Researcher: The target is a PadR N-terminal domain-containing transcription regulator from Actinomycetes: MADDDTDPQPRLRSTSYAVLGLLSFGQELSGFDMKRWADWSLKFFYWAPSYSQIYGELHRLEELGLVVSRLDDNKNVQRKRGEREKRVYRITAAGERAVSAWTAEAAPEPAVLKHGIMLRAWLGHTAEPAKLREMVLAHRAQSERMRVLAEDHAQGAAPVPEWAYPVAVLNWSAQYYADEVARADTLLAELDRLAAQRKREARRKG

The starting nanobody, numbered sequentially along its chain, is: DVQLQASGGGSVQAGGSLRLSCVASQNTEDFPYVGWYRQVPGSQRERVALILMKSIYYAGSVEGRFTISRDNAKNSIYLQMNNLKPEDSAVYYCRAESDGNYWGQGTQVTVSS

Modeller: However plausible they seem, all the structures and binding effects here are computed, not measured.

Researcher: What would you expect N101F to do to binding strength, if anything?

Modeller: Probably nothing, so the starting design remains the current lead. In CDR3, Asn101 hydrogen-bonds to the target's Asp152, whereas phenylalanine rests against that residue and Val148. The binder's Arg95 also gains a salt bridge to Asp152, so the gains may offset the lost bond.

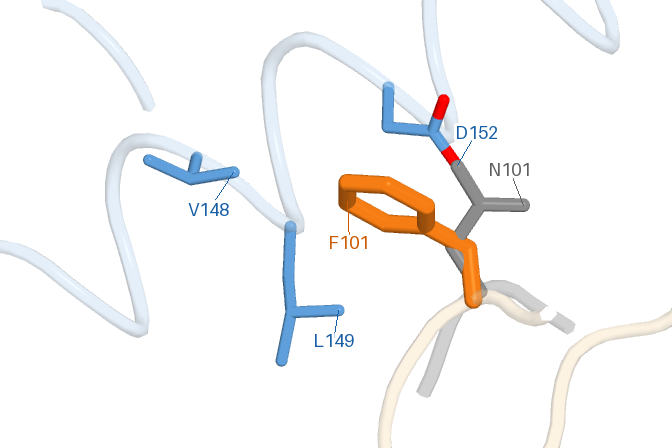
N101F beside Val148, Leu149 and Asp152, with the old side chain gray, the new one orange and target residues blue. Here and below, any dashes link polar atoms that lie close in one sampled model; a bond that most other predictions lack is treated as absent in the text.

Researcher: Is the D30E variant a stronger binder than the current lead, or a weaker one?

Modeller: Neither; it is predicted to bind equivalently and is not kept. Both acids at this CDR1 position only graze the target's Phe32 and Arg36, so the extra length finds no new partner.

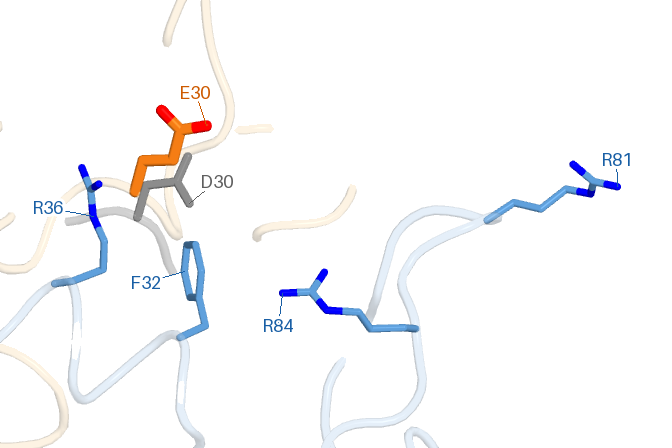
D30E with the target's Phe32, Arg36, Arg81 and Arg84.

Researcher: Explain what N27Q, D30M and S55F together do to binding.

Modeller: They enhance predicted binding, and this becomes the current lead. In CDR2, Ser55 hydrogen-bonded to the target's Glu162; phenylalanine instead nestles among its Phe25, Gln27, Trp37, Val160, Glu162 and Trp163. The binder's Met30 now lies against the target's Phe32, while its own position 27 has no lasting contact either way. Covering aromatic surface plausibly helps, but no single mutation can take the credit.

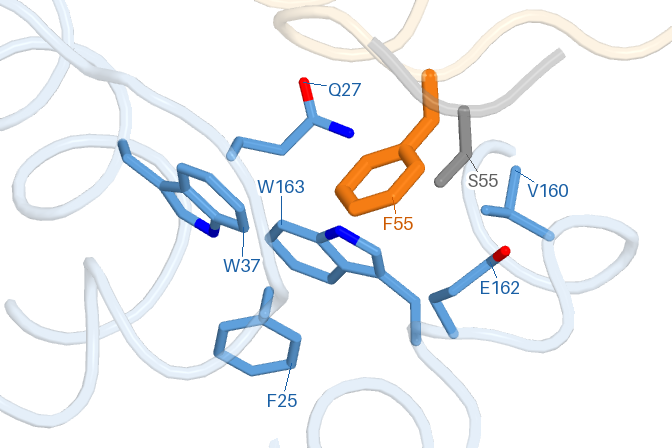
S55F among the target's Phe25, Gln27, Trp37, Val160, Glu162 and Trp163.

Researcher: True or false: the E97S variant binds less tightly than the current lead.

Modeller: False; it is predicted to bind more tightly and takes over as the lead. Glu97 in CDR3 held a negative charge near the target's Asp152. Serine removes that clash of charges and hydrogen-bonds to the target's Trp40 and His153, while the binder's Arg95 gains a bond to the Asp152 backbone. Less repulsion and new polar contacts probably both contribute.

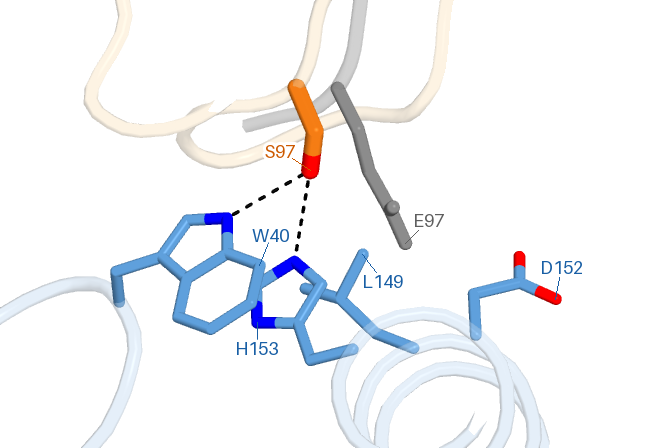
E97S with the target's Trp40, Leu149, Asp152 and His153.

Researcher: Does D99N sacrifice binding strength?

Modeller: No, predicted strength is preserved, and the lead stays. Asp99 in CDR3 forms a salt bridge with the target's Lys43 but also sits near its Asp39. Asparagine keeps a hydrogen bond to Lys43, apparently giving up an attraction and a repulsion of similar worth.

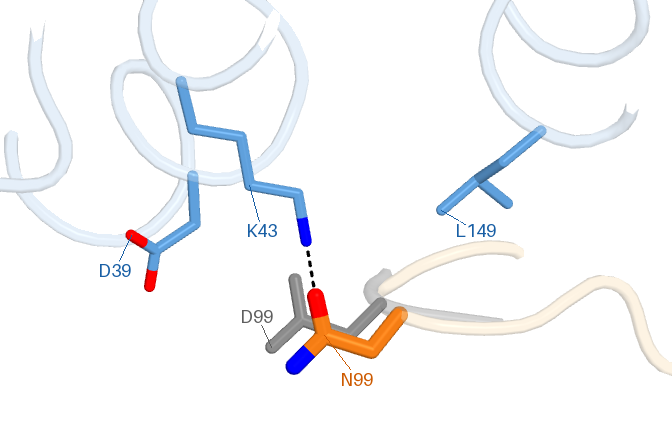
D99N near the target's Asp39, Lys43 and Leu149.

Researcher: Could M30L give the binder a tighter hold?

Modeller: No, the modelled hold stays similar, so Met30 remains. Leucine leans on the target's Phe32 as methionine does, suggesting that either hydrophobic shape will serve.

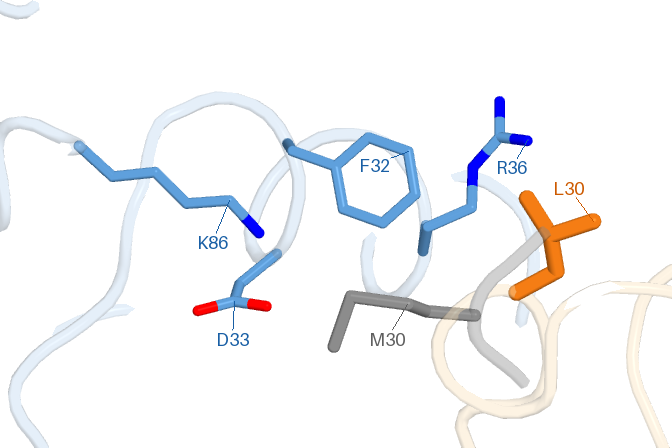
M30L with the target's Phe32, Asp33, Arg36 and Lys86.

Researcher: What would you expect from G100P?

Modeller: Probably much weaker binding, so it is dropped. Gly100 only brushes the target's Leu149, whereas proline presses against Val148, Leu149 and Asp152. Despite that added contact, the binder's Ser97 loses its hydrogen bond to Trp40, and Arg95 swaps its bond to the Asp152 backbone for a salt bridge. Proline's rigid ring may deny CDR3 a shape that glycine allows.

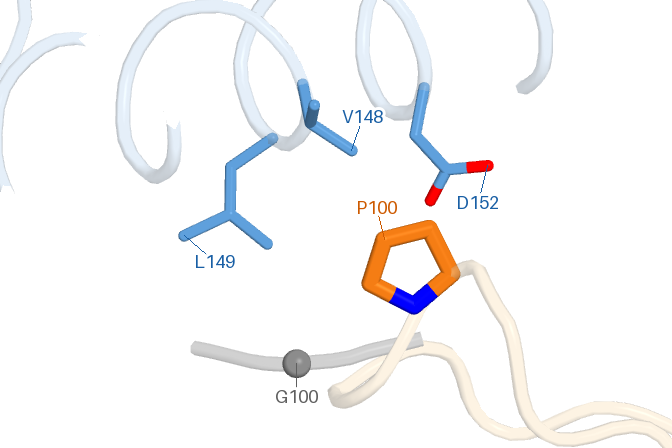
G100P near the target's Val148, Leu149 and Asp152, with the old binder laid onto the new pose.

Researcher: With L52M, M53S and S97W, is the binder stronger or weaker?

Modeller: Far weaker in the predictions, and the lead stands. In CDR2, Met52 keeps leucine's contacts with the target's Trp40, Ala157, Val160 and Trp163 and adds Trp37. Ser53 gives up methionine's contact with the target's Asp33 and bonds to its Gln27. Trp97 puts a bulky ring against Asp39, Trp40 and His153, losing serine's bond to Trp40. The binder's Tyr33 and Lys54 also lose contacts, hinting at a disturbed fit, though the culprit is unclear.

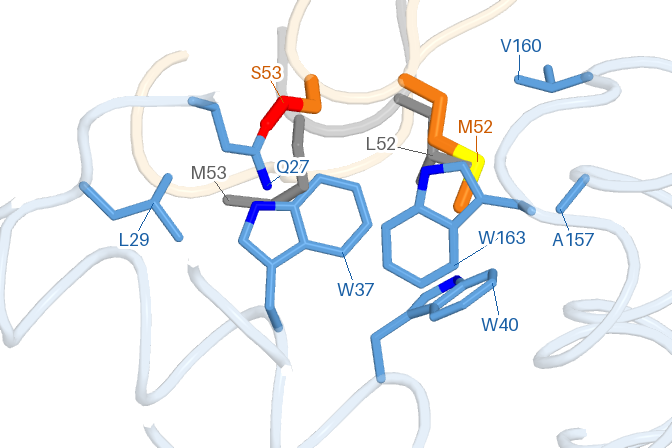
L52M and M53S with the target's Gln27, Leu29, Trp37, Trp40, Ala157, Val160 and Trp163.

Researcher: What do Y33Q, L52R and S98L do to binding?

Modeller: They severely impair predicted binding and are discarded. The binder cannot be placed reliably, so the new contacts are unknown. In the lead, CDR1's Tyr33 touches the target's Trp40 and bonds to the Gly156 backbone, Leu52 occupies a hydrophobic patch, and the Ser98 backbone bonds to His153. Burying arginine's charge in that patch could be costly, but that is only an inference.

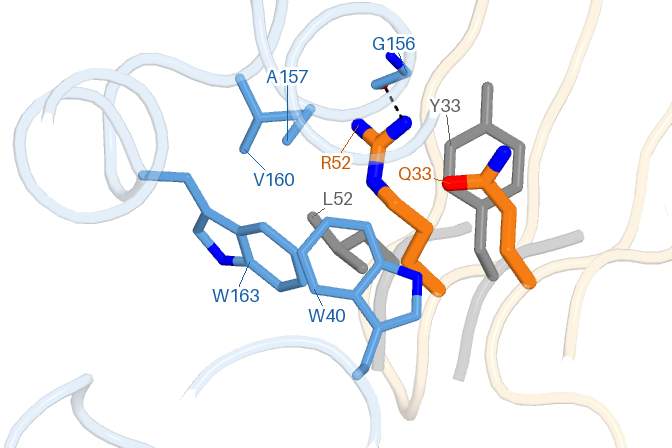
L52R and Y33Q with the target's Trp40, Gly156, Ala157, Val160 and Trp163.

Researcher: True or false: combining Q27E, M30Y and F55I makes the binder hold less tightly.

Modeller: True, by the predictions, so none is retained. Glu27 merely skims the target's Lys80, and Tyr30 keeps the Phe32 contact while adding Arg36. Ile55 still meets the target's Gln27, Glu162 and Trp163 but misses Phe25 and Val160. The smaller side chain may cover this patch less well, although it is not tested alone.

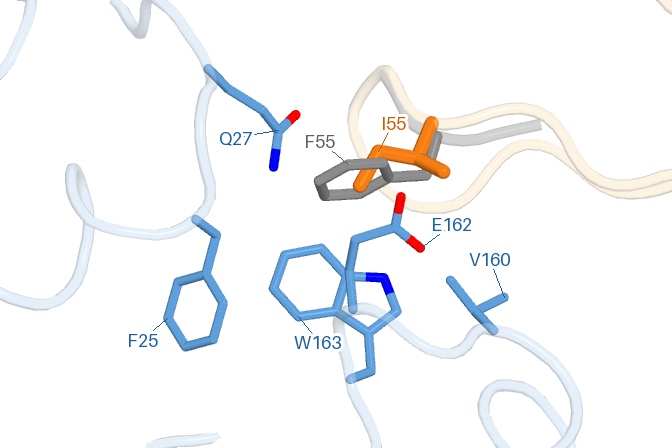
F55I with the target's Phe25, Gln27, Val160, Glu162 and Trp163.

Researcher: Do K54S, S97K and D99S sacrifice strength?

Modeller: Yes, a great deal of predicted strength, and the lead is unchanged. Ser54 loses lysine's packing against the target's Gln27 and its bond to the Glu28 backbone. Lys97 forms a salt bridge with Asp152 but abandons Trp40 and His153, and Ser99 loses the link to Lys43. One new charge pair apparently cannot repay losses across both loops.

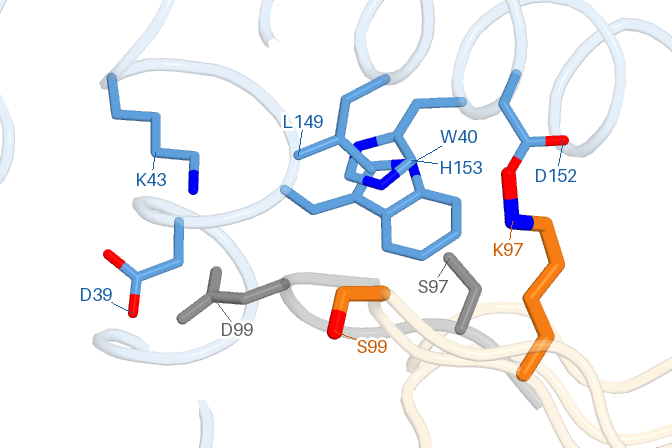
S97K and D99S with the target's Asp39, Trp40, Lys43, Leu149, Asp152 and His153.

Researcher: Could Q27Y, S98N and D99M tighten the hold?

Modeller: No, the computed hold stays similar, and they are left behind. Tyr27 reaches the target's Lys80, and Asn98 keeps the bond to His153, which uses the binder's backbone. Met99 trades the salt bridge for packing against Lys43, Phe44 and Met146. Meanwhile the binder's Met30 loses Phe32 and its Ser97 loses the His153 bond, so gains and losses may cancel.

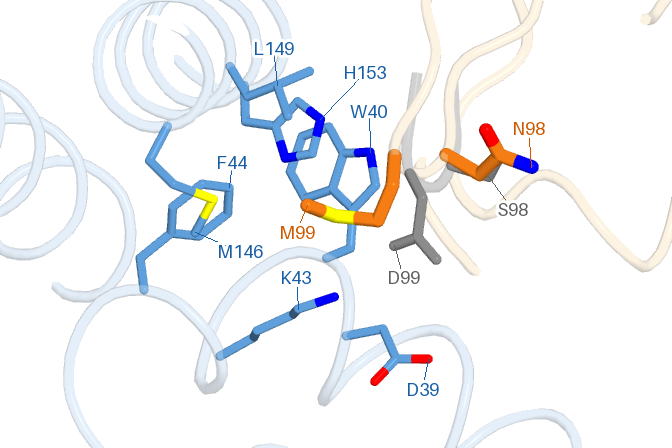
D99M and S98N with the target's Asp39, Trp40, Lys43, Phe44, Met146, Leu149 and His153.

Researcher: What would you expect K54L with F55S to do?

Modeller: Probably weaken binding, so the lead stays. Leu54 still touches the target's Gln27, but cannot make lysine's side-chain hydrogen bonds, and the link to the Glu28 backbone disappears. Ser55 replaces broad aromatic packing with hydrogen bonds to the target's Gln27 and Glu162. Either loss could matter.

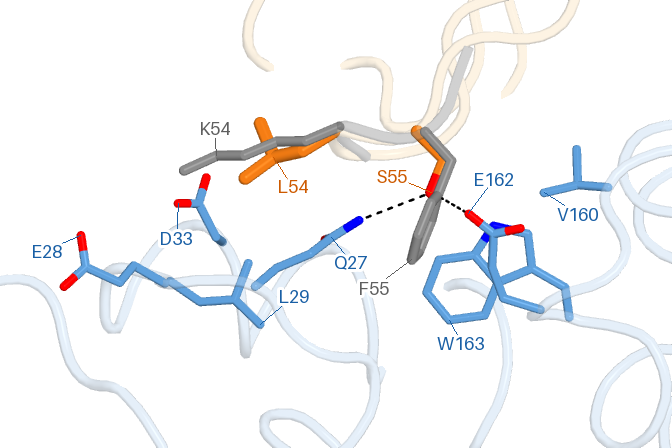
F55S and K54L with the target's Gln27, Glu28, Leu29, Asp33, Val160, Glu162 and Trp163.

Researcher: Is the L52I variant stronger or weaker than the current lead?

Modeller: Much weaker, according to the predictions, so Leu52 stays. Both side chains touch the target's Trp40, Ala157, Val160 and Trp163, so the contacts do not explain the drop. Isoleucine branches closer to the backbone, which may suit the patch or the loop poorly.

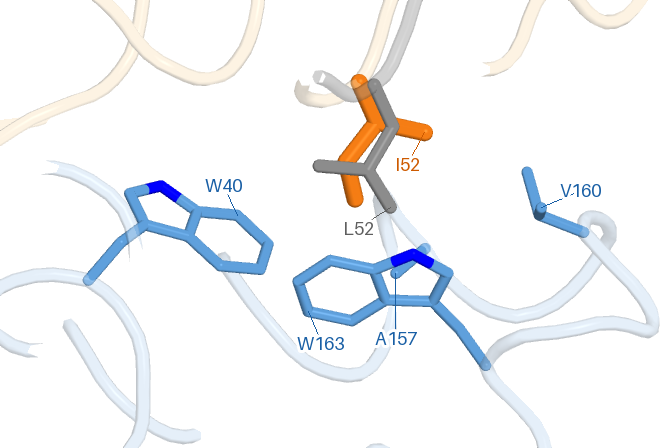
L52I among the target's Trp40, Ala157, Val160 and Trp163.

Researcher: Explain the effect of Y57F with S97T.

Modeller: They leave predicted binding about unchanged and are not adopted. Phe57 in CDR2 rests on the target's Pro159 just as tyrosine does, suggesting the hydroxyl is dispensable. Thr97 keeps the hydrogen bond to Trp40, though not the one to His153.

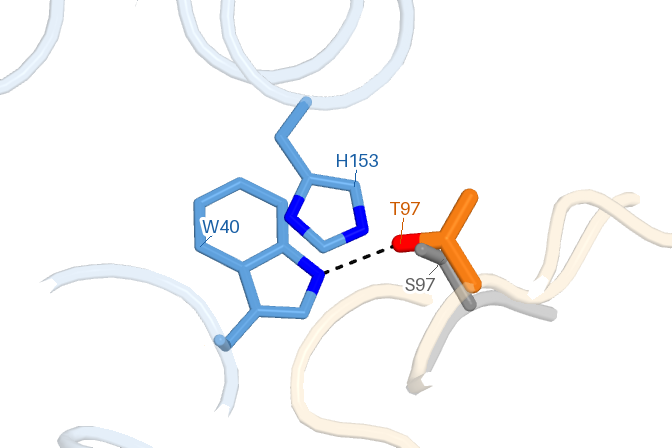
S97T beside the target's Trp40 and His153.

Researcher: True or false: the variant with M30D, F55S and N101S binds less tightly.

Modeller: False; predicted binding is roughly equal, and the lead holds. Asp30 and Ser55 restore the starting residues, giving up hydrophobic packing while Ser55 bonds to the target's Gln27 and Glu162. Ser101 hydrogen-bonds to the target's Asp152, which Asn101 hardly reaches in this lead, and the binder's Arg95 gains a salt bridge there. Those gains may compensate, or the lost packing may matter less than it appears.

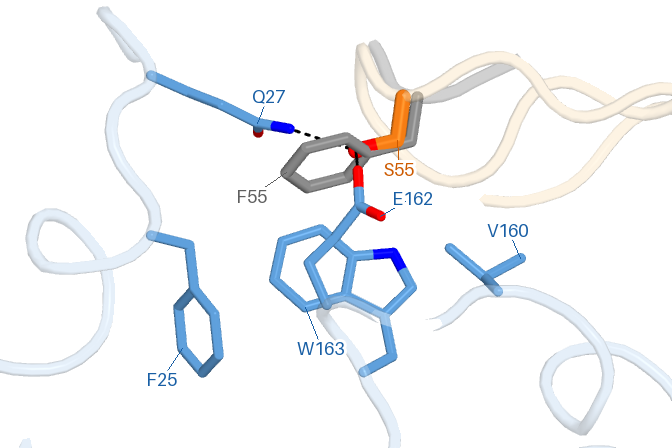
F55S with the target's Phe25, Gln27, Val160, Glu162 and Trp163.

Researcher: Does pairing D99N with N101S sacrifice strength?

Modeller: No, predicted strength improves, making this the current lead. Asn99 again swaps the Lys43 salt bridge for a hydrogen bond, and Ser101 bonds to the target's Asp152 through both side chain and backbone. The binder's Arg95 adds its salt bridge, and Gly100 takes over from Ser98 in bonding to His153. Since D99N alone made little difference, N101S probably supplies the gain, by itself or in cooperation.

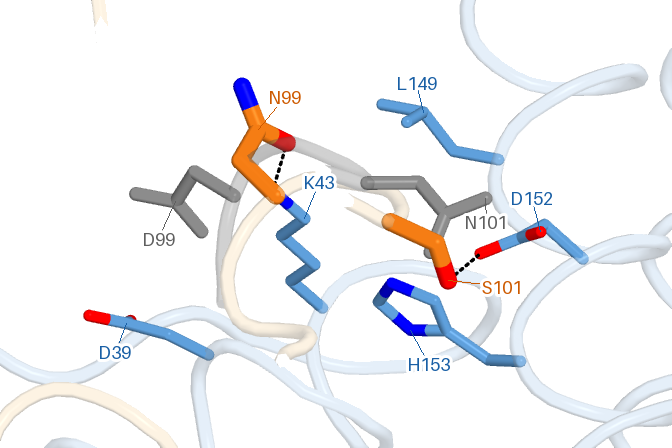
D99N and N101S with the target's Asp39, Lys43, Leu149, Asp152 and His153.

Researcher: Could Y57R and S101E give a tighter hold?

Modeller: No, the modelled hold is looser, and both are dropped. Arg57 leaves the target's Pro159 for Val160, Pro161 and a salt bridge with Glu162. Glu101 replaces serine's hydrogen bonds with a negative charge beside Asp152, and the binder's Leu50, Phe55 and Arg95 each lose a contact. Repulsion is a plausible cause, though Arg57 may share the blame.

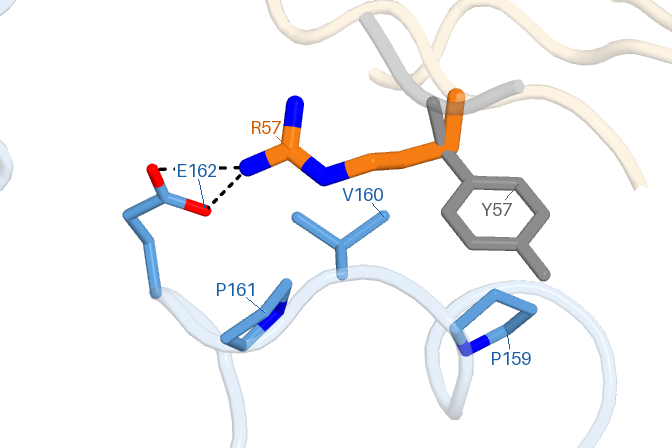
Y57R with the target's Pro159, Val160, Pro161 and Glu162.

Researcher: Which design is best overall?

Modeller: The one carrying N27Q, D30M, S55F, E97S, D99N and N101S, which has a confidently modelled interface and is predicted to bind far better than the start: DVQLQASGGGSVQAGGSLRLSCVASQQTEMFPYVGWYRQVPGSQRERVALILMKFIYYAGSVEGRFTISRDNAKNSIYLQMNNLKPEDSAVYYCRASSNGSYWGQGTQVTVSS

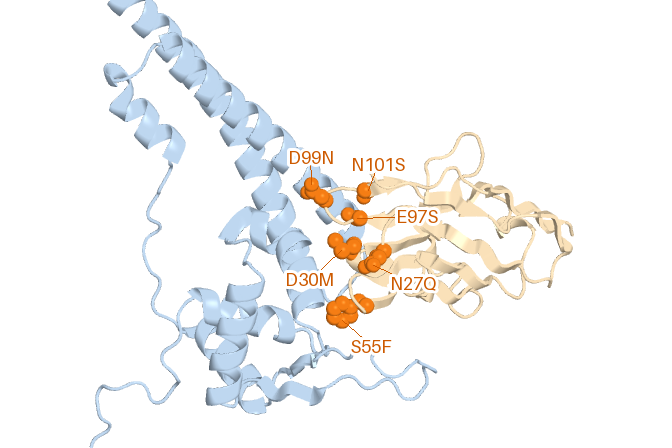
The final complex, with the target pale blue, the binder pale orange and side chains that differ from the start as orange spheres.

Researcher: What does this target want from a binder?

Modeller: The predictions favor hydrophobic packing from CDR2 and small, neutral residues in CDR3. Leucine specifically suits binder position 52, against the target's Trp40, Ala157, Val160 and Trp163. Phenylalanine at 55 covers the neighboring aromatic patch, though serine is tolerated in one combination. The binder's Tyr33, Met53, Lys54 and an aromatic ring at 57 complete this surface, while positions 27 and 30 seem forgiving.

In CDR3, they favor serine or threonine at 97 to bond with the target's Trp40, glycine at 100, and Ser101 with Arg95 to engage Asp152, alongside Asn99 facing Lys43. They argue against acids near Asp152, proline at 100 and isoleucine at 52 and, less certainly, against long or bulky side chains at 97. Extra contacts or a new salt bridge do not by themselves mean stronger predicted binding.